Q: A lone tryptophan sits in a loop near the end of this target, a Serratia toxin of the type II RelE/ParE toxin-antitoxin family. What does the surface around it ask of a 74-residue minibinder?

Target: MADIYLTKTFQGFAARERISDATIVKAAREMQHQRYDANLGGCVYKKRIARAGAGKRGGYRVLIVFRDEDRLFFMRGFAKSERENISADELQGLKHLAALYSWSTTGSYGG

Starting binder: MEQTIIRFTLPKKYYRKLLKIARKFKNIAELMKYFKENAKDIIREYAKDIKLSEELAAAFLFAKLYEIFFDEKR

Folding the sequences together gives this model.
Amino acid sequence: MADIYLTKTFQGFAARERISDATIVKAAREMQHQRYDANLGGCVYKKRIARAGAGKRGGYRVLIVFRDEDRLFFMRGFAKSERENISADELQGLKHLAALYSWSTTGSYGG
Amino acid sequence: MEQTIIRFTLPKKYYRKLLKIARKFKNIAELMKYFKENAKDIIREYAKDIKLSEELAAAFLFAKLYEIFFDEKR
């Protein structure tokens, strides 16, 4: 059984975008079966989901998901209509998260 | 095949440490580099407290530090 963890940032995003728990569970299941849009480095993944009942005009939501074994952490999300690109500062933060995981996963944290 | 959703809470002692660190920096990249280089003890302690791997504990702490930094900035 996979555990799903939501950060405070993601919870705010999900509430604002009316993303249901059922939708989150579905995305998590897909991630467990290697269905995601991009690996951003290490255990950090990009996952797109469609809006419920969306046609072409609603587009999709981008979720940033961290995976450790059977645990999935929904770190944040953004809607394409709100933001086409992640800010340089936010991207740098995600790159540091990804590098930390690569560092830990590859043994570079060898302290 | 039930899924469990967990909304995690960071204990106050860790939150206070992260808040003090986040306030020292105006740039997220410098903050994250500082934390990566200086947080080994915090990460190990937190990992033991929540019974998770150090990698996962670090991810939680980095995620929270990220949240604090952008909440402080706006």

A: Every structure and binding outcome here is predicted from a model of the interface, and none is measured. The starting binder has no reliable placement on the target. It is the first incumbent, the running best on which each trial is built and against which it is judged.

Q: What does I28L do in the binder's second helix?

A: Predicted binding is essentially unchanged. Neither version settles into a dependable pose, so the start remains the incumbent.

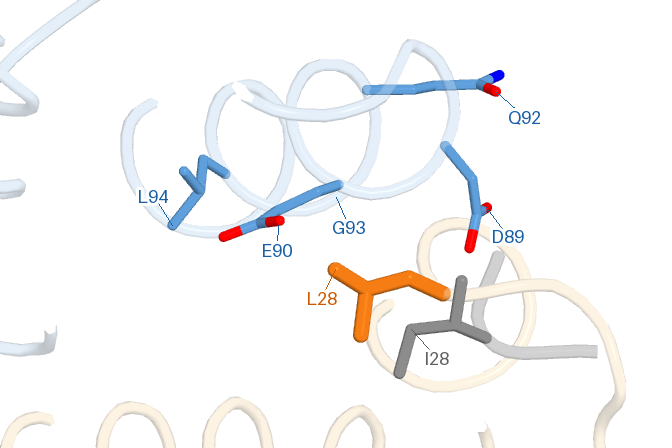
Binder swap I28L, with the old side chain gray, the new one orange, and target residues including E90, G93 and L94 blue. Dashes in these pictures mark polar contacts in a single prediction; a bond that most other predictions lack is treated as absent in the text.

Q: And D71K, in the third helix?

A: Predicted affinity stays about level. Reversing the charge leaves the placement uncertain, and the swap is dropped.

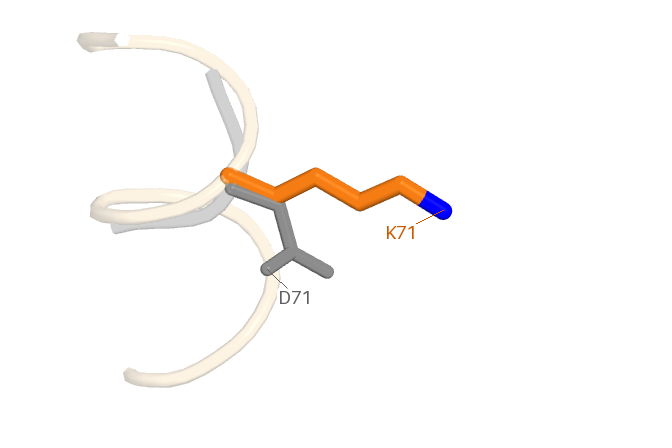
Binder swap D71K, with the old binder overlaid on the new pose and no target residue near enough to draw.

Q: How does I5Q+F60Y fare?

A: Predicted binding is reduced. Both swaps add polarity, in the strand and third helix respectively, but there is no trustworthy pose to explain the loss.

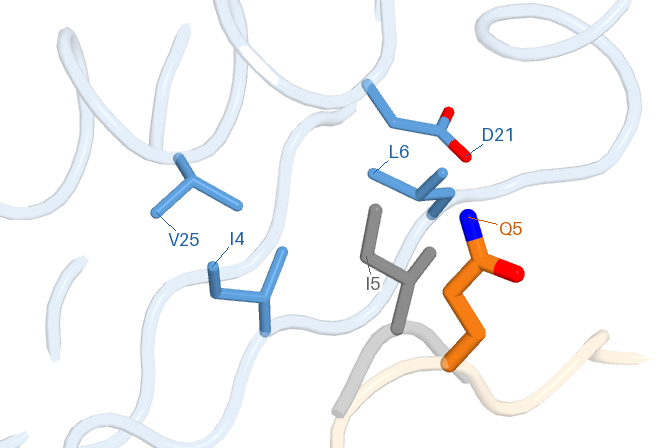
Binder swap I5Q beside target I4, L6, D21 and V25.

Q: What about T4I+F8Y?

A: Predicted binding barely moves. A greasier strand residue and an extra hydroxyl in the following loop leave the pose unresolved.

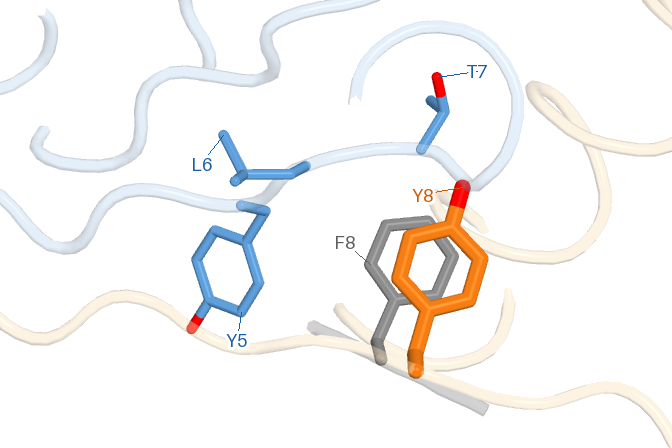
Binder swap F8Y beside target Y5, L6 and T7.

Q: And Q3M+I28V?

A: Predicted affinity is much the same. Methionine in the opening loop and a smaller side chain in the second helix yield no convincing placement.

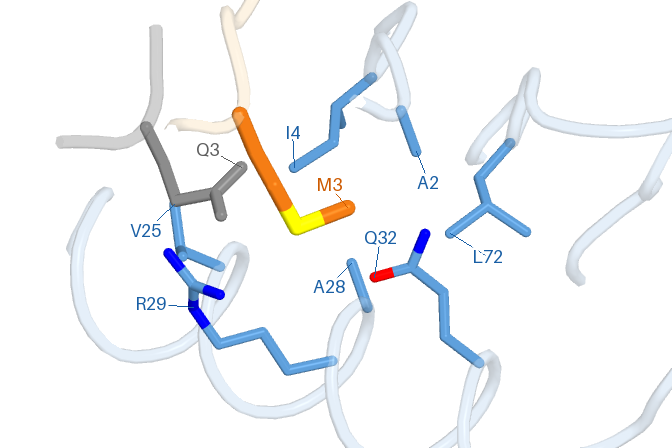
Binder swap Q3M near target A2, I4, V25 and R29.

Q: What comes of I5E+A59W?

A: Predicted affinity is lower. Charge in the strand or bulk in the third helix could be responsible, but no reliable contacts distinguish them.

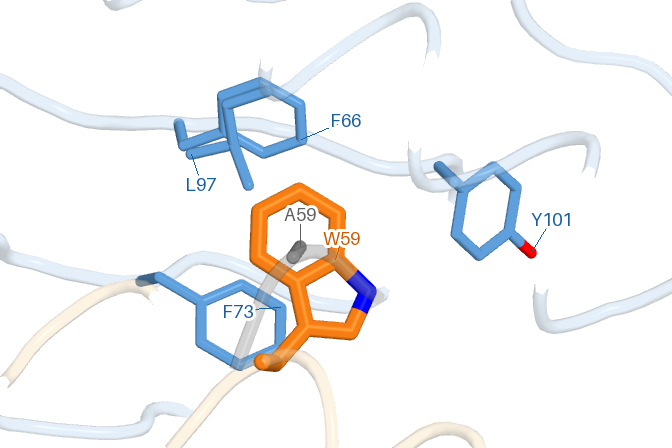
Binder swap A59W near target F66, F73, L97 and Y101.

Q: How about F62Q+F70L?

A: The pair reduces predicted binding. The third helix gives up two aromatic rings, though with the pose still uncertain the cause stays open.

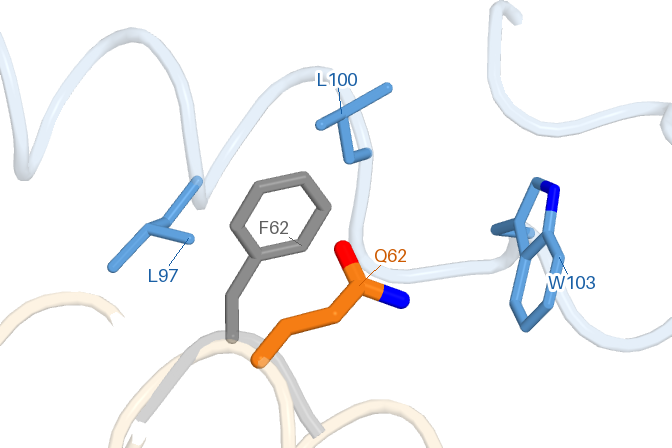
Binder swap F62Q near target L97, L100 and W103.

Q: What does E2L+L56K do?

A: It leaves predicted binding about where it is. Removing a charge from the opening loop and adding one to the third helix does not settle the binder.

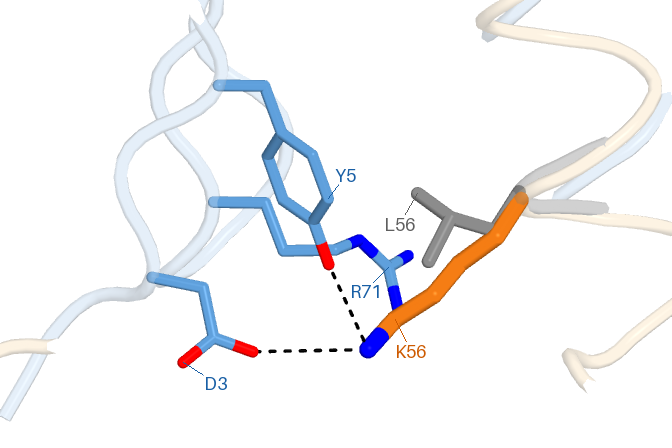
Binder swap L56K near target D3, Y5 and R71, with the old binder overlaid on the new pose.

Q: And T4V+K36P, in the strand and second helix?

A: There is no clear change in predicted affinity. Proline tends to disrupt helices, but two uncertain poses say little about tolerance for it. The start is still the incumbent.

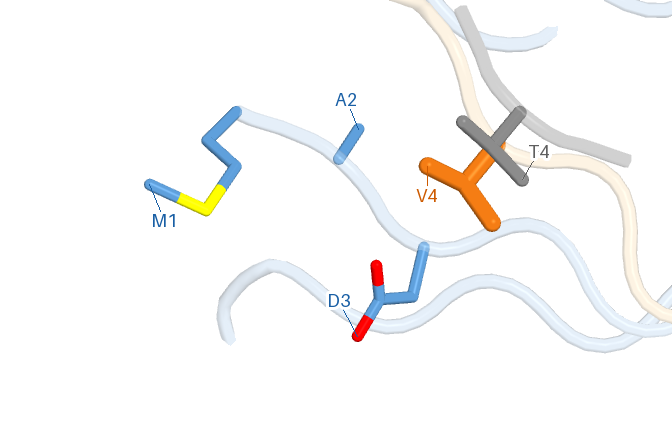
Binder swap T4V beside target M1, A2 and D3.

Q: What happens with A58S+A59V?

A: Predicted binding is improved, and this becomes the incumbent. A credible pose appears, in which the third helix's S58 hydrogen-bonds to target Y101 and V59 rests against target F73 and W103, the lone tryptophan. A small hydroxyl beside a compact hydrophobic group plausibly suits this aromatic patch, though neither swap is tested alone.

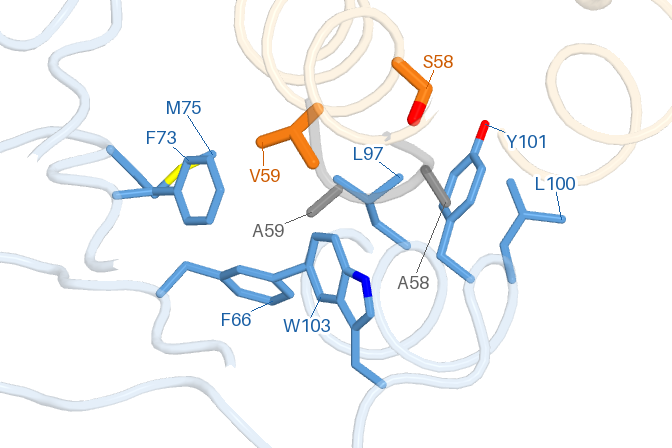
Binder swaps A58S+A59V among target residues including F73, Y101 and W103.

Q: What about L56R+V59I, in the same helix?

A: Predicted affinity holds roughly steady, so the incumbent stays. Binder L56 lies against target Y5 and F73, whereas arginine sits against the like-charged target R71. I59 keeps target F73 but trades W103 for D68. Binder Q3 gains contacts with target A2, I4 and Q32, while binder F8 loses its backbone hydrogen bond to target L6. The gains and losses may cancel.

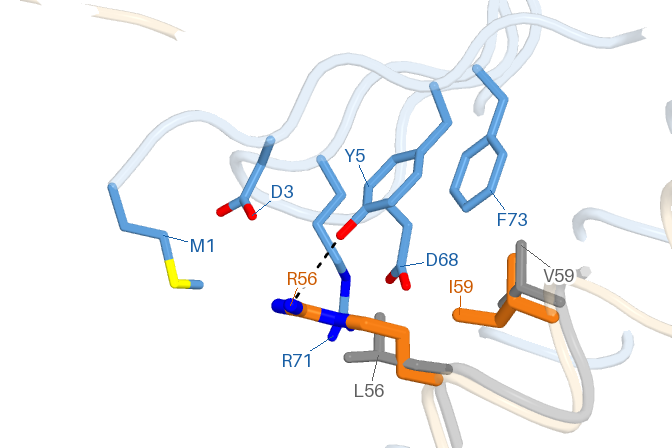
Binder swaps L56R+V59I near target Y5, D68, R71 and F73, with the old binder overlaid on the new pose.

Q: How does Q3N+E67D fare?

A: The modelled interface improves, and both swaps are kept. In the opening loop, Q3 touches target M1 and V25. The shorter N3 meets target I4 and V25 and hydrogen-bonds to R29 and the backbone of A2. In the third helix, D67 preserves glutamate's hydrogen bond to target T9. Binder V59 also reaches target Y101, and binder D71 forms a salt bridge with target R76. Asparagine's new bonds may help, but the credit belongs to the pair.

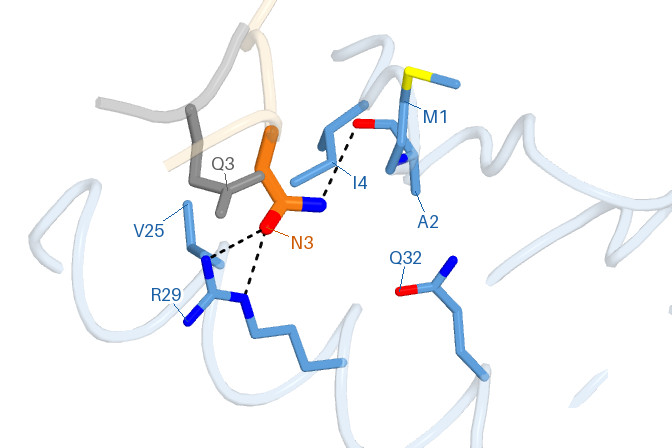
Binder swap Q3N near target A2, I4, V25 and R29.

Q: And I5N+E55D?

A: Predicted affinity is far lower, and the pair is dropped. In the incumbent, the strand's I5 nestles among target I4, L6, D21, I24 and V25, while the third helix's E55 forms a salt bridge with target R71 and touches Y101 and S104. The variant has no dependable pose. An amide probably suits that largely hydrophobic patch poorly, and a shorter acid may struggle to reach the arginine.

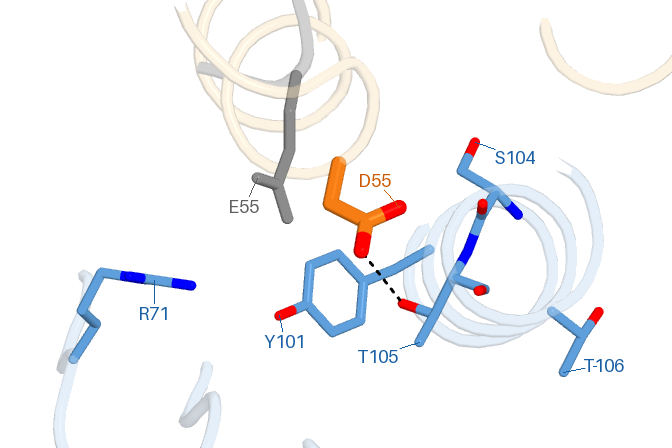
Binder swap E55D near target R71, Y101 and S104.

Q: What does F8P do?

A: It improves predicted binding and joins the incumbent. In the loop after the strand, phenylalanine leans on target Y5, whereas proline only grazes target L6 and Q11. Binder F60 shifts from target F73 to T7, binder F62 loses target L100, and binder D71 loses its salt bridge. These contacts do not readily explain the gain; proline may stiffen the loop in a useful shape.

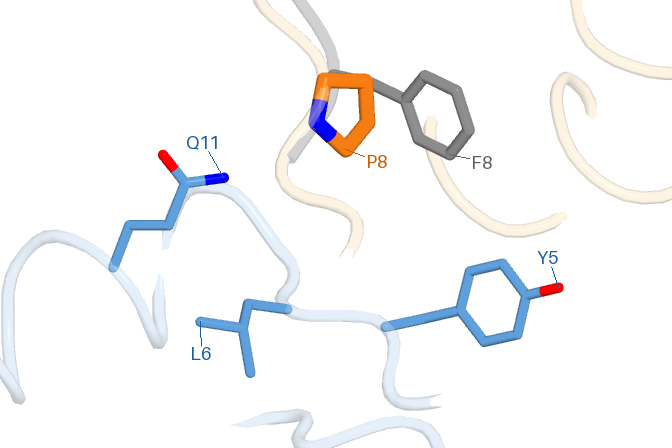
Binder swap F8P beside target Y5, L6 and Q11.

Q: How about E2S+I28L?

A: Predicted binding is effectively unchanged, and neither swap is kept. Binder position 2 only skims target M1, and R29 too as serine. Either side chain at position 28 lies against target G93, so the interface seems to register little difference.

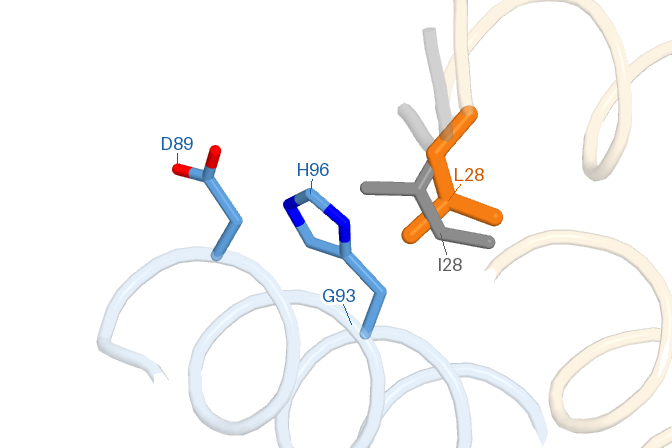
Binder swap I28L near target D89, G93 and H96.

Q: What comes of F62M+R74Q?

A: Predicted affinity is higher, making this the incumbent. In the third helix, F62 contacts target L97, while M62 reaches both L97 and Y101. Binder S58 adds packing and a backbone hydrogen bond to that tyrosine. Flexible methionine may fit this target helix better than a rigid ring. The binder's terminal residue makes no lasting contact either way, though its lost charge could still matter.

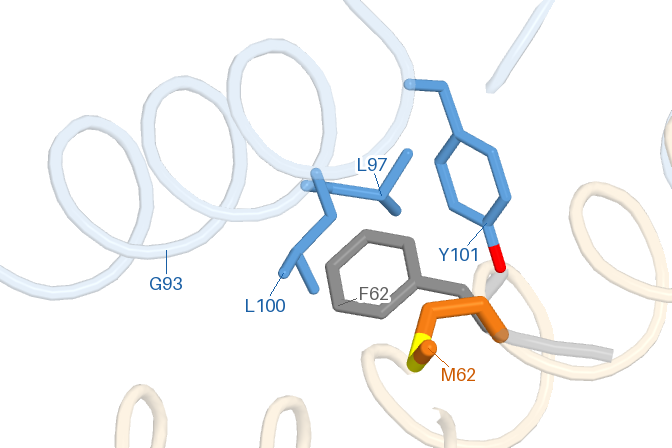
Binder swap F62M near target G93, L97, L100 and Y101.

Q: And M1H+K33E?

A: The modelled interface improves, and both are carried forward. At the binder's tip, M1 touches target A22, whereas H1 makes a backbone hydrogen bond to target R29. In the second helix, K33 has no steady partner, but E33 lies against target H96 and hydrogen-bonds to it. A carboxylate is a plausible match for histidine, although the trial does not separate the swaps.

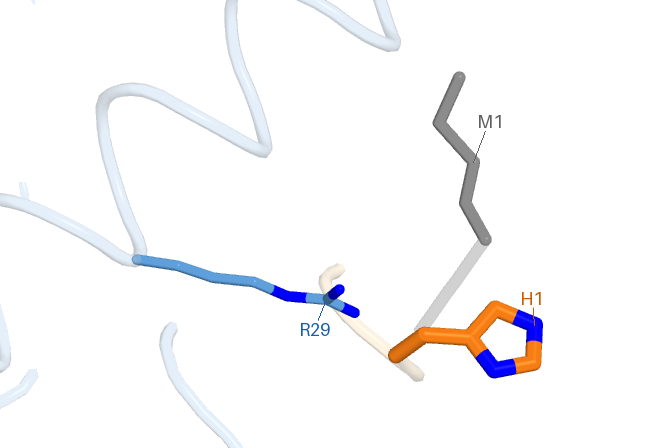
Binder swap M1H beside target R29, with the old binder overlaid on the new pose.

Q: What about I28L+K36L, both in the second helix?

A: The modelled interface deteriorates sharply, so the incumbent stands. Position 28 still meets target G93. Binder K36 lies along target L100 and Y101, but leucine finds no steady contact. Binder S58 also loses its hydrogen bonds and packing with Y101, while binder E55 picks up target T105. Lysine's long chain may help organize the contacts around the tyrosine.

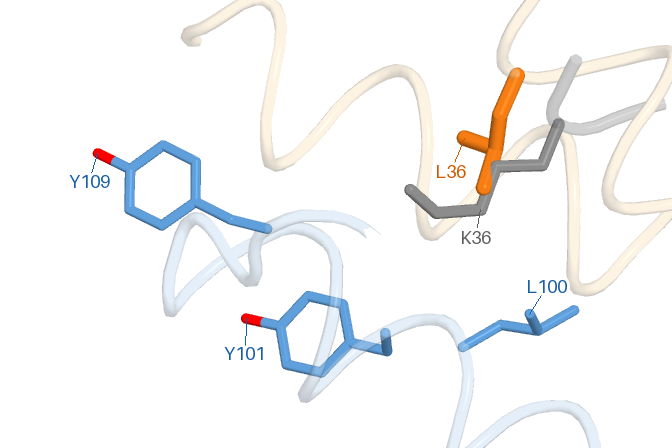
Binder swap K36L near target L100, Y101 and Y109.

Q: How does I28L+V59A fare?

A: Predicted binding is greatly reduced, and the pair is dropped. L28 keeps target G93, while A59 retains target F73 and Y101 but loses W103. Target Y101 loses its contact with binder K36 and its backbone hydrogen bond with binder S58. Binder P8 loses a backbone hydrogen bond to target Q11, though E55 again gains target T105. Alanine probably underfills the aromatic patch. Still, I28L appears in both this trial and the previous one, so its earlier neutrality does not fully clear it.

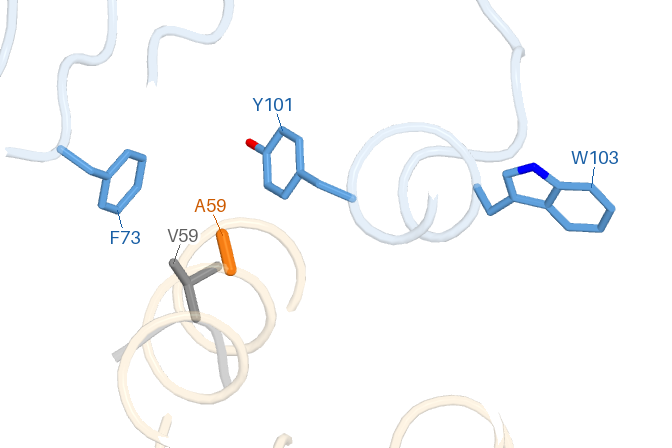
Binder swap V59A near target F73, Y101 and W103.

Q: Which design is best overall?

A: The incumbent carrying M1H+Q3N+F8P+K33E+A58S+A59V+F62M+E67D+R74Q. Its predicted binding is far better than the start's, and its interface is modelled with confidence.

Final binder: HENTIIRPTLPKKYYRKLLKIARKFKNIAELMEYFKENAKDIIREYAKDIKLSEELASVFLMAKLYDIFFDEKQ

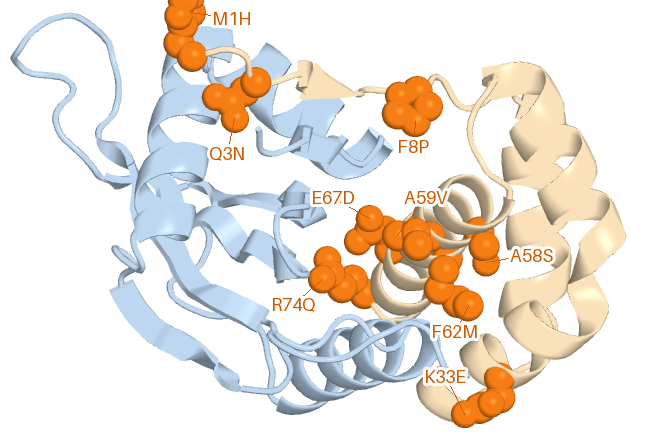
The whole final complex, with the target pale blue, the binder pale orange, and side chains that differ from the start as orange spheres.

Q: So what does this target want from a binder?

A: The predictions favor a close fit around target F73, Y101 and W103. On the binder, that means a small hydroxyl at 58, a branched hydrophobic residue at 59, flexible methionine at 62 and lysine's reach at 36. Glutamates at 55 and 33 meet target R71 and H96, an acid at 67 bonds to target T9, and binder Y66 and F70 cover the target helix around E90.

They also favor pairing the backbone of binder T4 and I6 with the target strand at I4 and L6, supported by a hydrophobic binder residue at 5, a short amide at 3 and proline at 8.

The warnings all come from paired swaps, so they are less certain. The predictions chiefly disfavor polar residues at binder position 5, alanine or tryptophan at 59, a shortened acid at 55 and leucine at 36, along with changes that loosen the modelled hold on target Y101.